The starting design is a nanobody modelled against an Lrp/AsnC family transcriptional regulator, with its CDR3 running along a target strand and its framework resting against the neighbouring helix and loop.

Target: MEVQTEMTGTLGKYYGNKIVTALIGIETDVNLVETIGRELAKENNVEDVLIVTGQFDIVLKVRFPDYEEFQRFIVNRLSRMSGIKGSKTMMVLSIKKEMGKNLGA

Starting nanobody: QVQLQESGGGLVQAGGSLRLSCAASGTIFSGSTMGWYRQAPGKEREFVATINPDGDTYYADSVKGRFTISRDNAKNTVYLQMNSLKPEDTAVYYCAVMQLGIDFRRYWGQGTQVTVSS

Predicted starting complex, target first:
Amino acid sequence: MEVQTEMTGTLGKYYGNKIVTALIGIETDVNLVETIGRELAKENNVEDVLIVTGQFDIVLKVRFPDYEEFQRFIVNRLSRMSGIKGSKTMMVLSIKKEMGKNLGA
Amino acid sequence: QVQLQESGGGLVQAGGSLRLSCAASGTIFSGSTMGWYRQAPGKEREFVATINPDGDTYYADSVKGRFTISRDNAKNTVYLQMNSLKPEDTAVYYCAVMQLGIDFRRYWGQGTQVTVSS
């Protein structure tokens, strides 16, 4: 028997059933970058942790099953790391190449 | 601008209690997560407790069962009730307000000293 059809598209929750892929730039206390990087690398939904130069200290690539799980990561995990000053999120709209693999368009 | 004013710190004997308050002003943060953090001399600032806009709370393991965070949204004020205080709770306690959304921004208060004597 076919189970109920979930709402999709424009009538449901905009983010409810869509996989969330994002890049997150993180600003940290200067002496905690390595510690924070190692802690974030333990997270299952964090695919990449990069210590960078420039405006941010760490850039993450993350993938979550839905927006609710993504928001929980920002609010609960990042907020509990007192060495994080803030973050900026770049939602990924599409991936053209990943891990050296051309994914097309 | 966000302004955070902590109060309620002081000297207390082990086993005693203190209640910290933090009033947020200068912006609209009724939908913000509020929290308490602490920093002992020579140590990193550490998470103590947070309270979300919907009232959900989270605590560090070291304070569970002894500390209670609460908020008064009408006053944009967060409280920390600290019971059964121990000398290892001695620290400067910082209030924080965190903007929610896809971005994260944290604003710190100036801190209030809590000293627990044995």
């Amino acid at each position: 028997m076919e189970v109920q059809t979930e709402m999709t598209g424009t009538l449901g929750k905009y983010y409810g059933n869509k996989i969330v892929t994002a890049l997150i730039g993180i600003e940290t206390d200067v002496n905690l970058v390595e510690t924070i990087g190692r802690e974030l690398a333990k997270e299952n939904n964090v695919e990449d942790v990069l210590i960078v130069t420039g405006q941010f200290d760490i850039v993450l690539k993350v993938r979550f099953p839905d927006y609710e799980e993504f928001q929980r990561f920002i609010v609960n995990r990042l907020s509990r790391m007192s060495g994080i000053k803030g973050s900026k999120t770049m939602m990924v709209l599409s991936i053209k190449k990943e891990m050296g693999k051309n994914l097309g368009a | 601008q966000v302004q955070l004013q902590e109060s309620g710190g002081g000297l207390v004997q082990a086993g005693g209690s203190l209640r910290l308050s933090c009033a947020a002003s200068g912006t609209i943060f009724s939908g913000s997560t509020m929290g308490w953090y602490r920093q002992a001399p020579g140590k990193e600032r550490e998470f103590v407790a947070t309270i979300n806009p919907d009232g959900d709370t989270y605590y560090a393991d070291s304070v569970k069962g002894r500390f209670t965070i609460s908020r008064d949204n009408a006053k944009n004020t967060v409280y920390l009730q600290m019971n059964s205080l121990k000398p290892e709770d001695t620290a400067v306690y910082y209030c924080a307000v965190m903007q929610l959304g896809i971005d994260f921004r944290r604003y710190w208060g100036q801190g209030t000293q809590v000293t627990v004597s044995s």

Numbering is sequential along each chain, rather than by an antibody scheme. The binder's Ile102 and Phe104 combine nonpolar packing with hydrogen bonds to the strand, Arg105 pairs with target Glu27, and Arg106 hydrogen-bonds to the target backbone at Ser79, Met81, Ile84 and Lys85. On the helix, binder Leu100 touches target Val75, while Phe47 and Tyr58 lean on target Arg80. All structures and binding effects here are computed, not measured.

## Step 1: Positions 33 and 58

What happens when T33I and Y58F each remove a hydroxyl from the binder?

Prediction: Computed binding holds about level. Ile33 reaches target Val75, where threonine had no steady contact, while the ring at 58 shifts from target Arg80 to Asn76. The rearranged packing brings no clear benefit, so the starting design remains the parent, the best design so far.

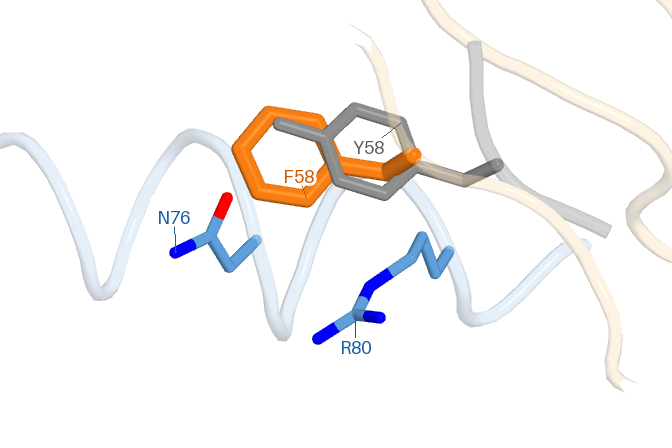
Y58F beside target Asn76 and Arg80, with the old side chain gray, the new one orange and target residues blue. The close-ups each come from a single predicted structure, whose polar contacts are dashed; the description keeps to bonds found in a majority of the models.

## Step 2: Positions 100 and 106

Can a positive charge move along CDR3, through L100K and R106I?

Prediction: Predicted affinity falls, and no reliable pose emerges. Isoleucine cannot make Arg106's side-chain hydrogen bonds, and lysine puts a charge where leucine met target Val75. Either could be responsible, and neither is kept.

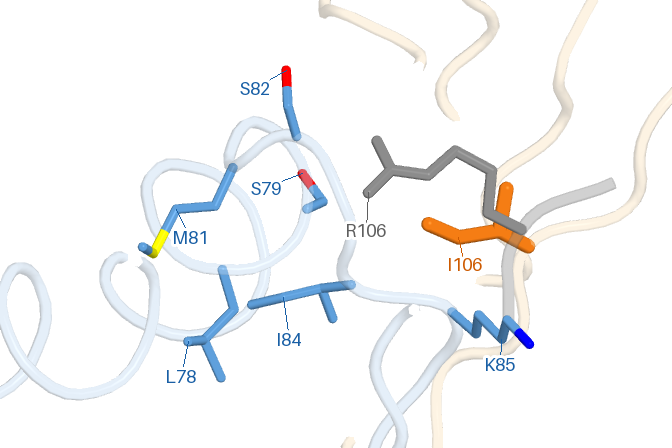
R106I with target Ser79, Met81, Ile84 and Lys85.

## Step 3: Positions 33 and 58 again

What about T33L in CDR1 with Y58D in CDR2?

Prediction: Computed binding goes up, making this the new parent. Leu33 gains contact with target Val75. Where tyrosine only packed against target Arg80, Asp58 forms a salt bridge, and binder Tyr59 adds a backbone hydrogen bond to that arginine. Charge pairing plausibly helps offset the bonds lost to target Glu27 and Lys85, though neither mutation is tested alone.

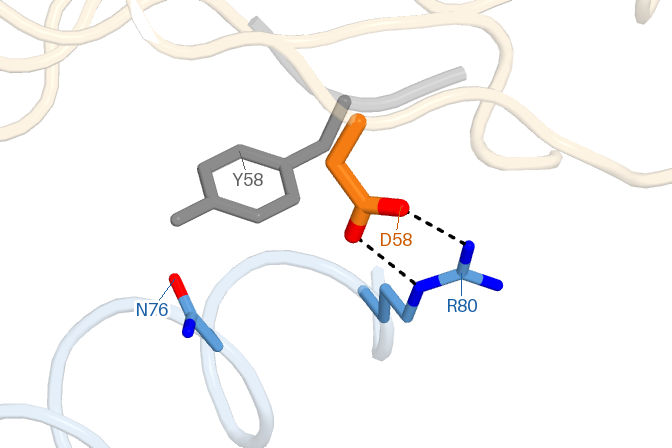
Y58D with target Asn76 and Arg80.

## Step 4: Positions 105 and 106

How does the binder fare when R105V and R106P replace both CDR3 arginines?

Prediction: Predicted affinity falls sharply, leaving the pose uncertain and the parent unchanged. Arg105 sits near the like charge of target Lys88, but any relief from removing it is probably outweighed at 106, where proline cannot donate arginine's hydrogen bonds to the target backbone.

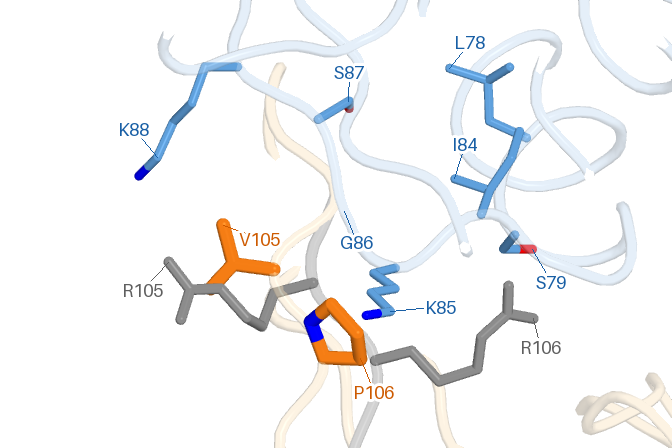
R105V and R106P near target Ser79, Ile84, Lys85 and Lys88.

## Step 5: Positions 56 and 100

What follows from removing a charge with D56S and shortening a side chain with L100V?

Prediction: Predicted affinity rises, and both mutations carry forward. Val100 touches target Ile74 as well as leucine's partner, Val75. Binder Gly101 gains a backbone hydrogen bond to target Gln71, and the bonds to target Glu27 and Lys85 return. Valine may seat the loop better. Position 56 makes no lasting contact either way, but could contribute indirectly.

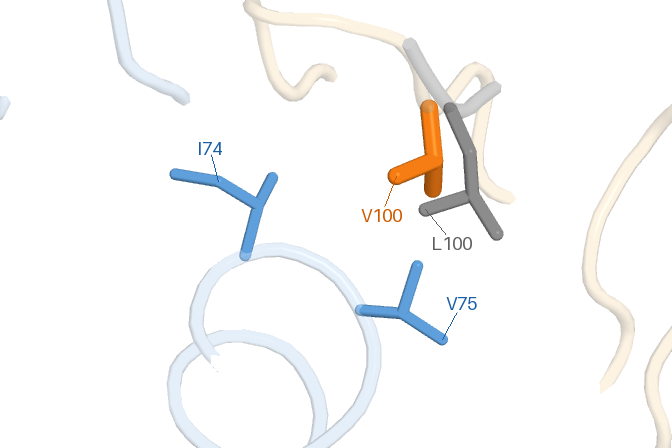
L100V with target Ile74 and Val75.

## Step 6: Positions 50 and 101

What if T50A trims CDR2 while G101R enlarges CDR3?

Prediction: Computed binding goes down steeply, with no dependable pose, so the parent stays. Thr50 only grazes target Ser79, whereas Gly101's backbone bonds to target Gln71. Arginine may crowd that close approach, although the alanine could also matter.

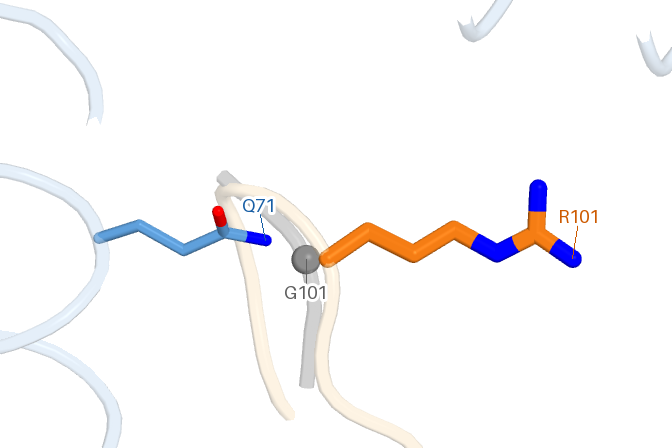
G101R with target Gln71.

## Step 7: Positions 52 and 106

How does a larger residue, N52W, combine with a smaller one, R106S?

Prediction: A large fall in predicted affinity rules out the pair, and the binder cannot be placed with confidence. Serine is probably too short to span Arg106's backbone partners. Tryptophan also adds bulk where Asn52 merely brushes target Val75.

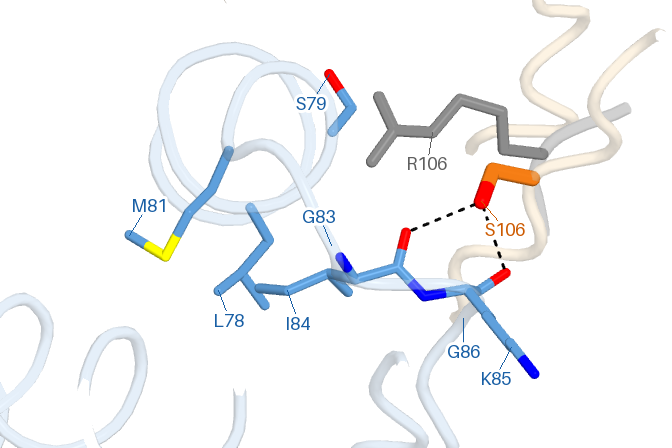
R106S with target Ser79, Met81, Ile84 and Lys85.

## Step 8: Positions 105 and 106 again

Can neutral side chains, R105Q and R106L, stand in for the arginines?

Prediction: Computed binding goes far down, and the parent is retained. No trustworthy pose results, but the chemistry suggests why: glutamine cannot form Arg105's salt bridge with target Glu27, and leucine's side chain offers no hydrogen bonds to the target backbone.

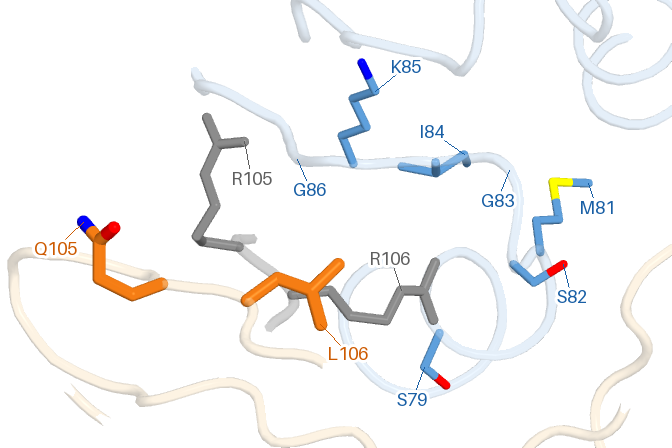
R105Q and R106L, laid onto the parent's pose, near target Ser79, Met81, Ile84 and Lys85.

## Step 9: Positions 53 and 101

What comes of removing one proline with P53S and introducing another with G101P?

Prediction: Predicted affinity rises, and this becomes the parent. Pro101 packs against target Gln71 in place of glycine's hydrogen bond, while position 53 still has no steady partner. Binder Phe104 gains contact with target Lys85, though packing on target Ile74 and Phe70 is lost. Proline may stiffen CDR3 in a useful shape, but its effect cannot be separated from that of P53S.

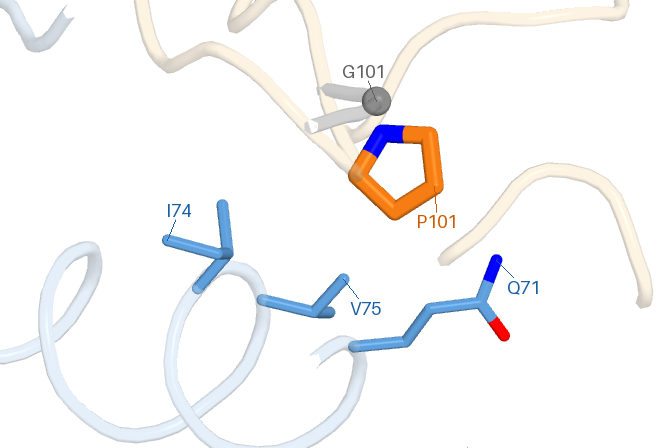
G101P with target Gln71, Ile74 and Val75.

## Step 10: Positions 100 and 102

How much do two conservative swaps, V100I and I102L, matter?

Prediction: Predicted affinity falls a long way, and both are dropped. Ile100 still meets target Val75, and Leu102 keeps target Leu11, Tyr67 and Thr89. Binder Phe104 loses its packing on target Leu78 and Lys85, hinting at a shifted loop, but the contacts do not explain so large a fall.

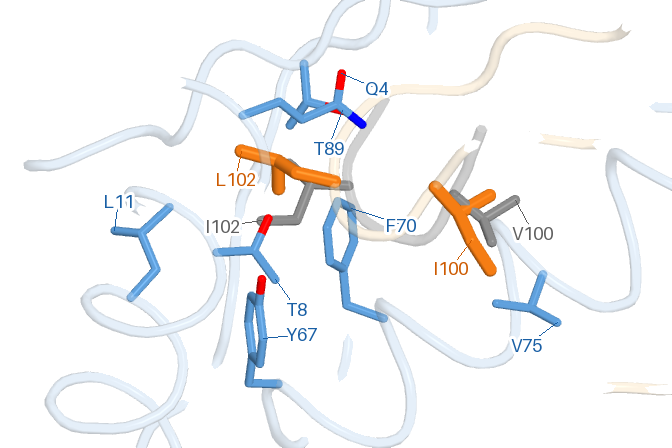
V100I and I102L with target Leu11, Tyr67, Val75 and Thr89.

## Step 11: Positions 59 and 105

What do Y59H and R105P do together?

Prediction: Computed binding goes down heavily, no convincing pose is found, and the parent stands. Tyr59 bonds to target Arg80 through its backbone, which histidine could also do. Proline seems the likelier cause, since it removes the salt bridge to target Glu27 and may distort the loop.

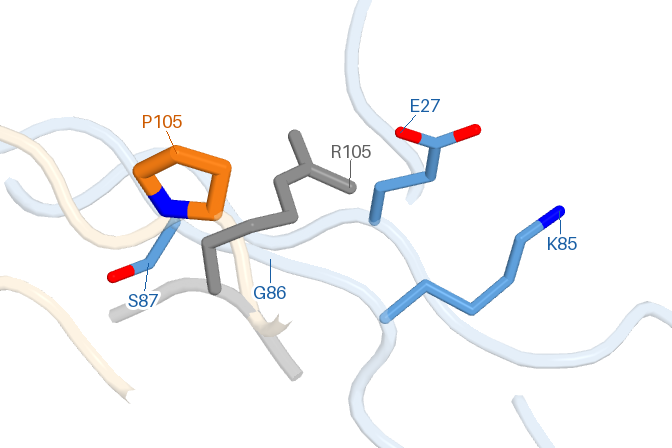
R105P with target Glu27, Lys85, Gly86 and Ser87.

## Step 12: Positions 101 and 103

Does CDR3 suit the larger side chains of P101L and D103Y?

Prediction: Predicted affinity falls markedly, so neither is kept. Leu101 leaves target Gln71 for Gln4, Met7 and Thr8. Tyr103 still lies against target Lys88 but lacks aspartate's salt bridge to it and hydrogen bond to target Thr89. The new packing apparently cannot replace those polar links.

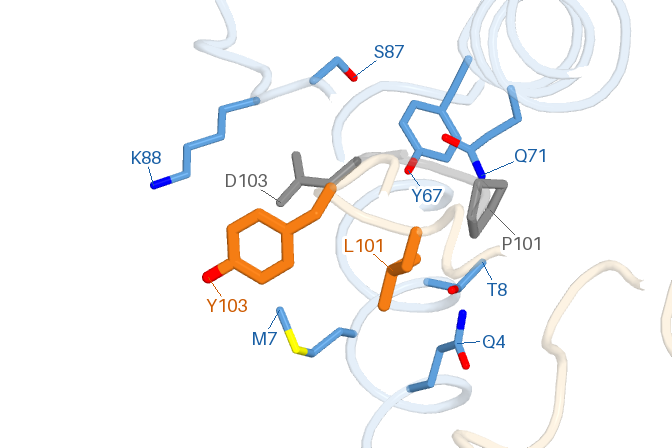
P101L and D103Y with target Gln4, Met7, Thr8, Gln71 and Lys88.

## Step 13: Positions 33 and 100

What happens when L33S and V100G shrink two side chains?

Prediction: Computed binding goes down sharply, and the parent remains. Leu33 and Val100 both cover target Val75, whereas Ser33 hardly reaches it and Gly100 has no stable contact. This nonpolar patch probably needs hydrocarbon against it.

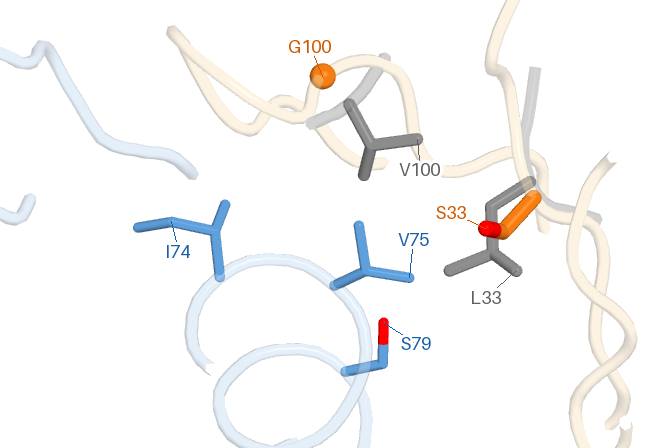
L33S and V100G with target Ile74, Val75 and Ser79.

## Step 14: Positions 103 and 105

What if D103Q and R105M remove two opposite charges?

Prediction: Predicted affinity falls steeply, and the pair is discarded. Gln103 keeps only its packing against target Lys88, and Met105 just skims target Lys85 and Gly86. Net charge is unchanged, but the salt bridges to target Lys88 and Glu27 are gone, suggesting that local pairing matters.

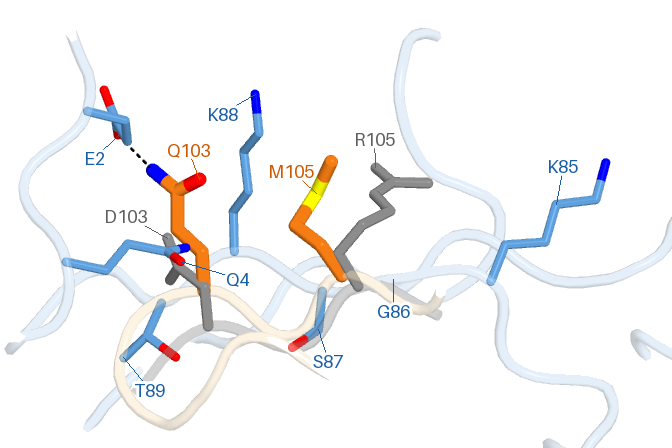
D103Q and R105M with target Lys85, Gly86, Lys88 and Thr89.

## Step 15: Positions 98 and 101

How does the loop respond to M98V and P101K?

Prediction: Computed binding goes down greatly, with the pose in doubt, and the parent is unchanged. Met98 scarcely meets target Ser79, though it may support the loop. Lysine replaces the compact ring resting on target Gln71 with a long, charged chain that may fit poorly.

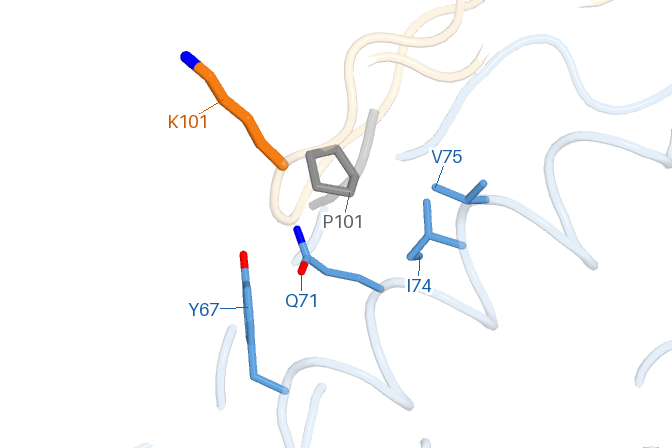
P101K with target Tyr67, Gln71, Ile74 and Val75.

## Step 16: Positions 58 and 101

Can a negative charge move from CDR2 to CDR3, through D58A and P101D?

Prediction: Predicted affinity falls far below the parent's, and neither mutation stays. Ala58 barely reaches target Arg80, which loses both its salt bridge and its hydrogen bond with binder Tyr59. Asp101 gives up proline's packing on target Gln71. Renewed contacts with target Ile74 and Phe70 seem not to compensate.

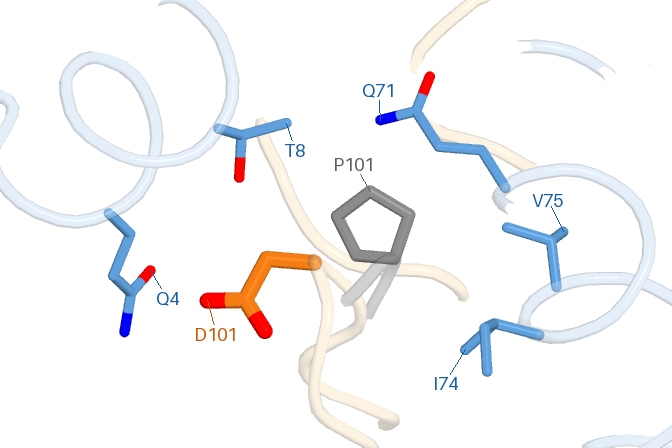
P101D with target Gln4, Gln71, Ile74 and Val75.

## The resulting design

The best design comes from step 9 and carries T33L, P53S, D56S, Y58D, L100V and G101P. Its predicted affinity is far above the starting design's, and its interface is modelled with confidence.

Final nanobody: QVQLQESGGGLVQAGGSLRLSCAASGTIFSGSLMGWYRQAPGKEREFVATINSDGSTDYADSVKGRFTISRDNAKNTVYLQMNSLKPEDTAVYYCAVMQVPIDFRRYWGQGTQVTVSS

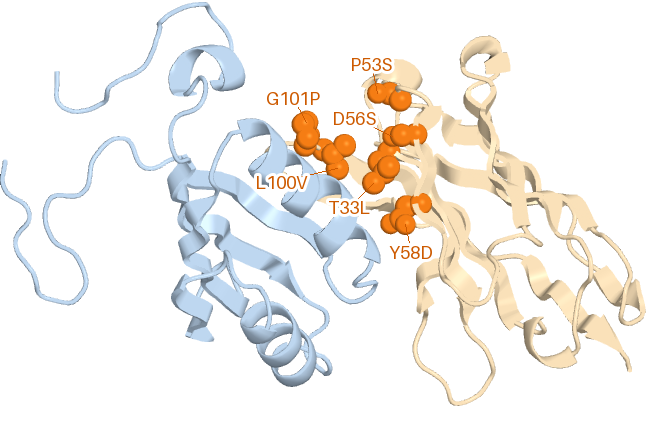
The final complex, with the target pale blue, the binder pale orange and side chains that differ from the start as orange spheres.

Along the target strand, the predictions favor alternating nonpolar and charged binder residues: Ile102 and Phe104 for packing and backbone hydrogen bonds, Asp103 opposite target Lys88, and Arg105 opposite target Glu27. They also favor Arg106 as a long hydrogen-bond donor to the target backbone, with framework Tyr37, Arg45 and Trp108 gathered around target Ser82.

On the helix, they favor aliphatic Leu33 and Val100 over target Val75, compact Pro101 against target Gln71, and acidic Asp58 at target Arg80.

Because mutations come in pairs, individual roles remain inferences. Still, the predictions argue against replacing Arg106, removing the salt bridges, uncovering target Val75, or putting bulky or charged residues at binder position 101. Even conservative swaps at binder positions 100 and 102, made together, sharply lower computed binding.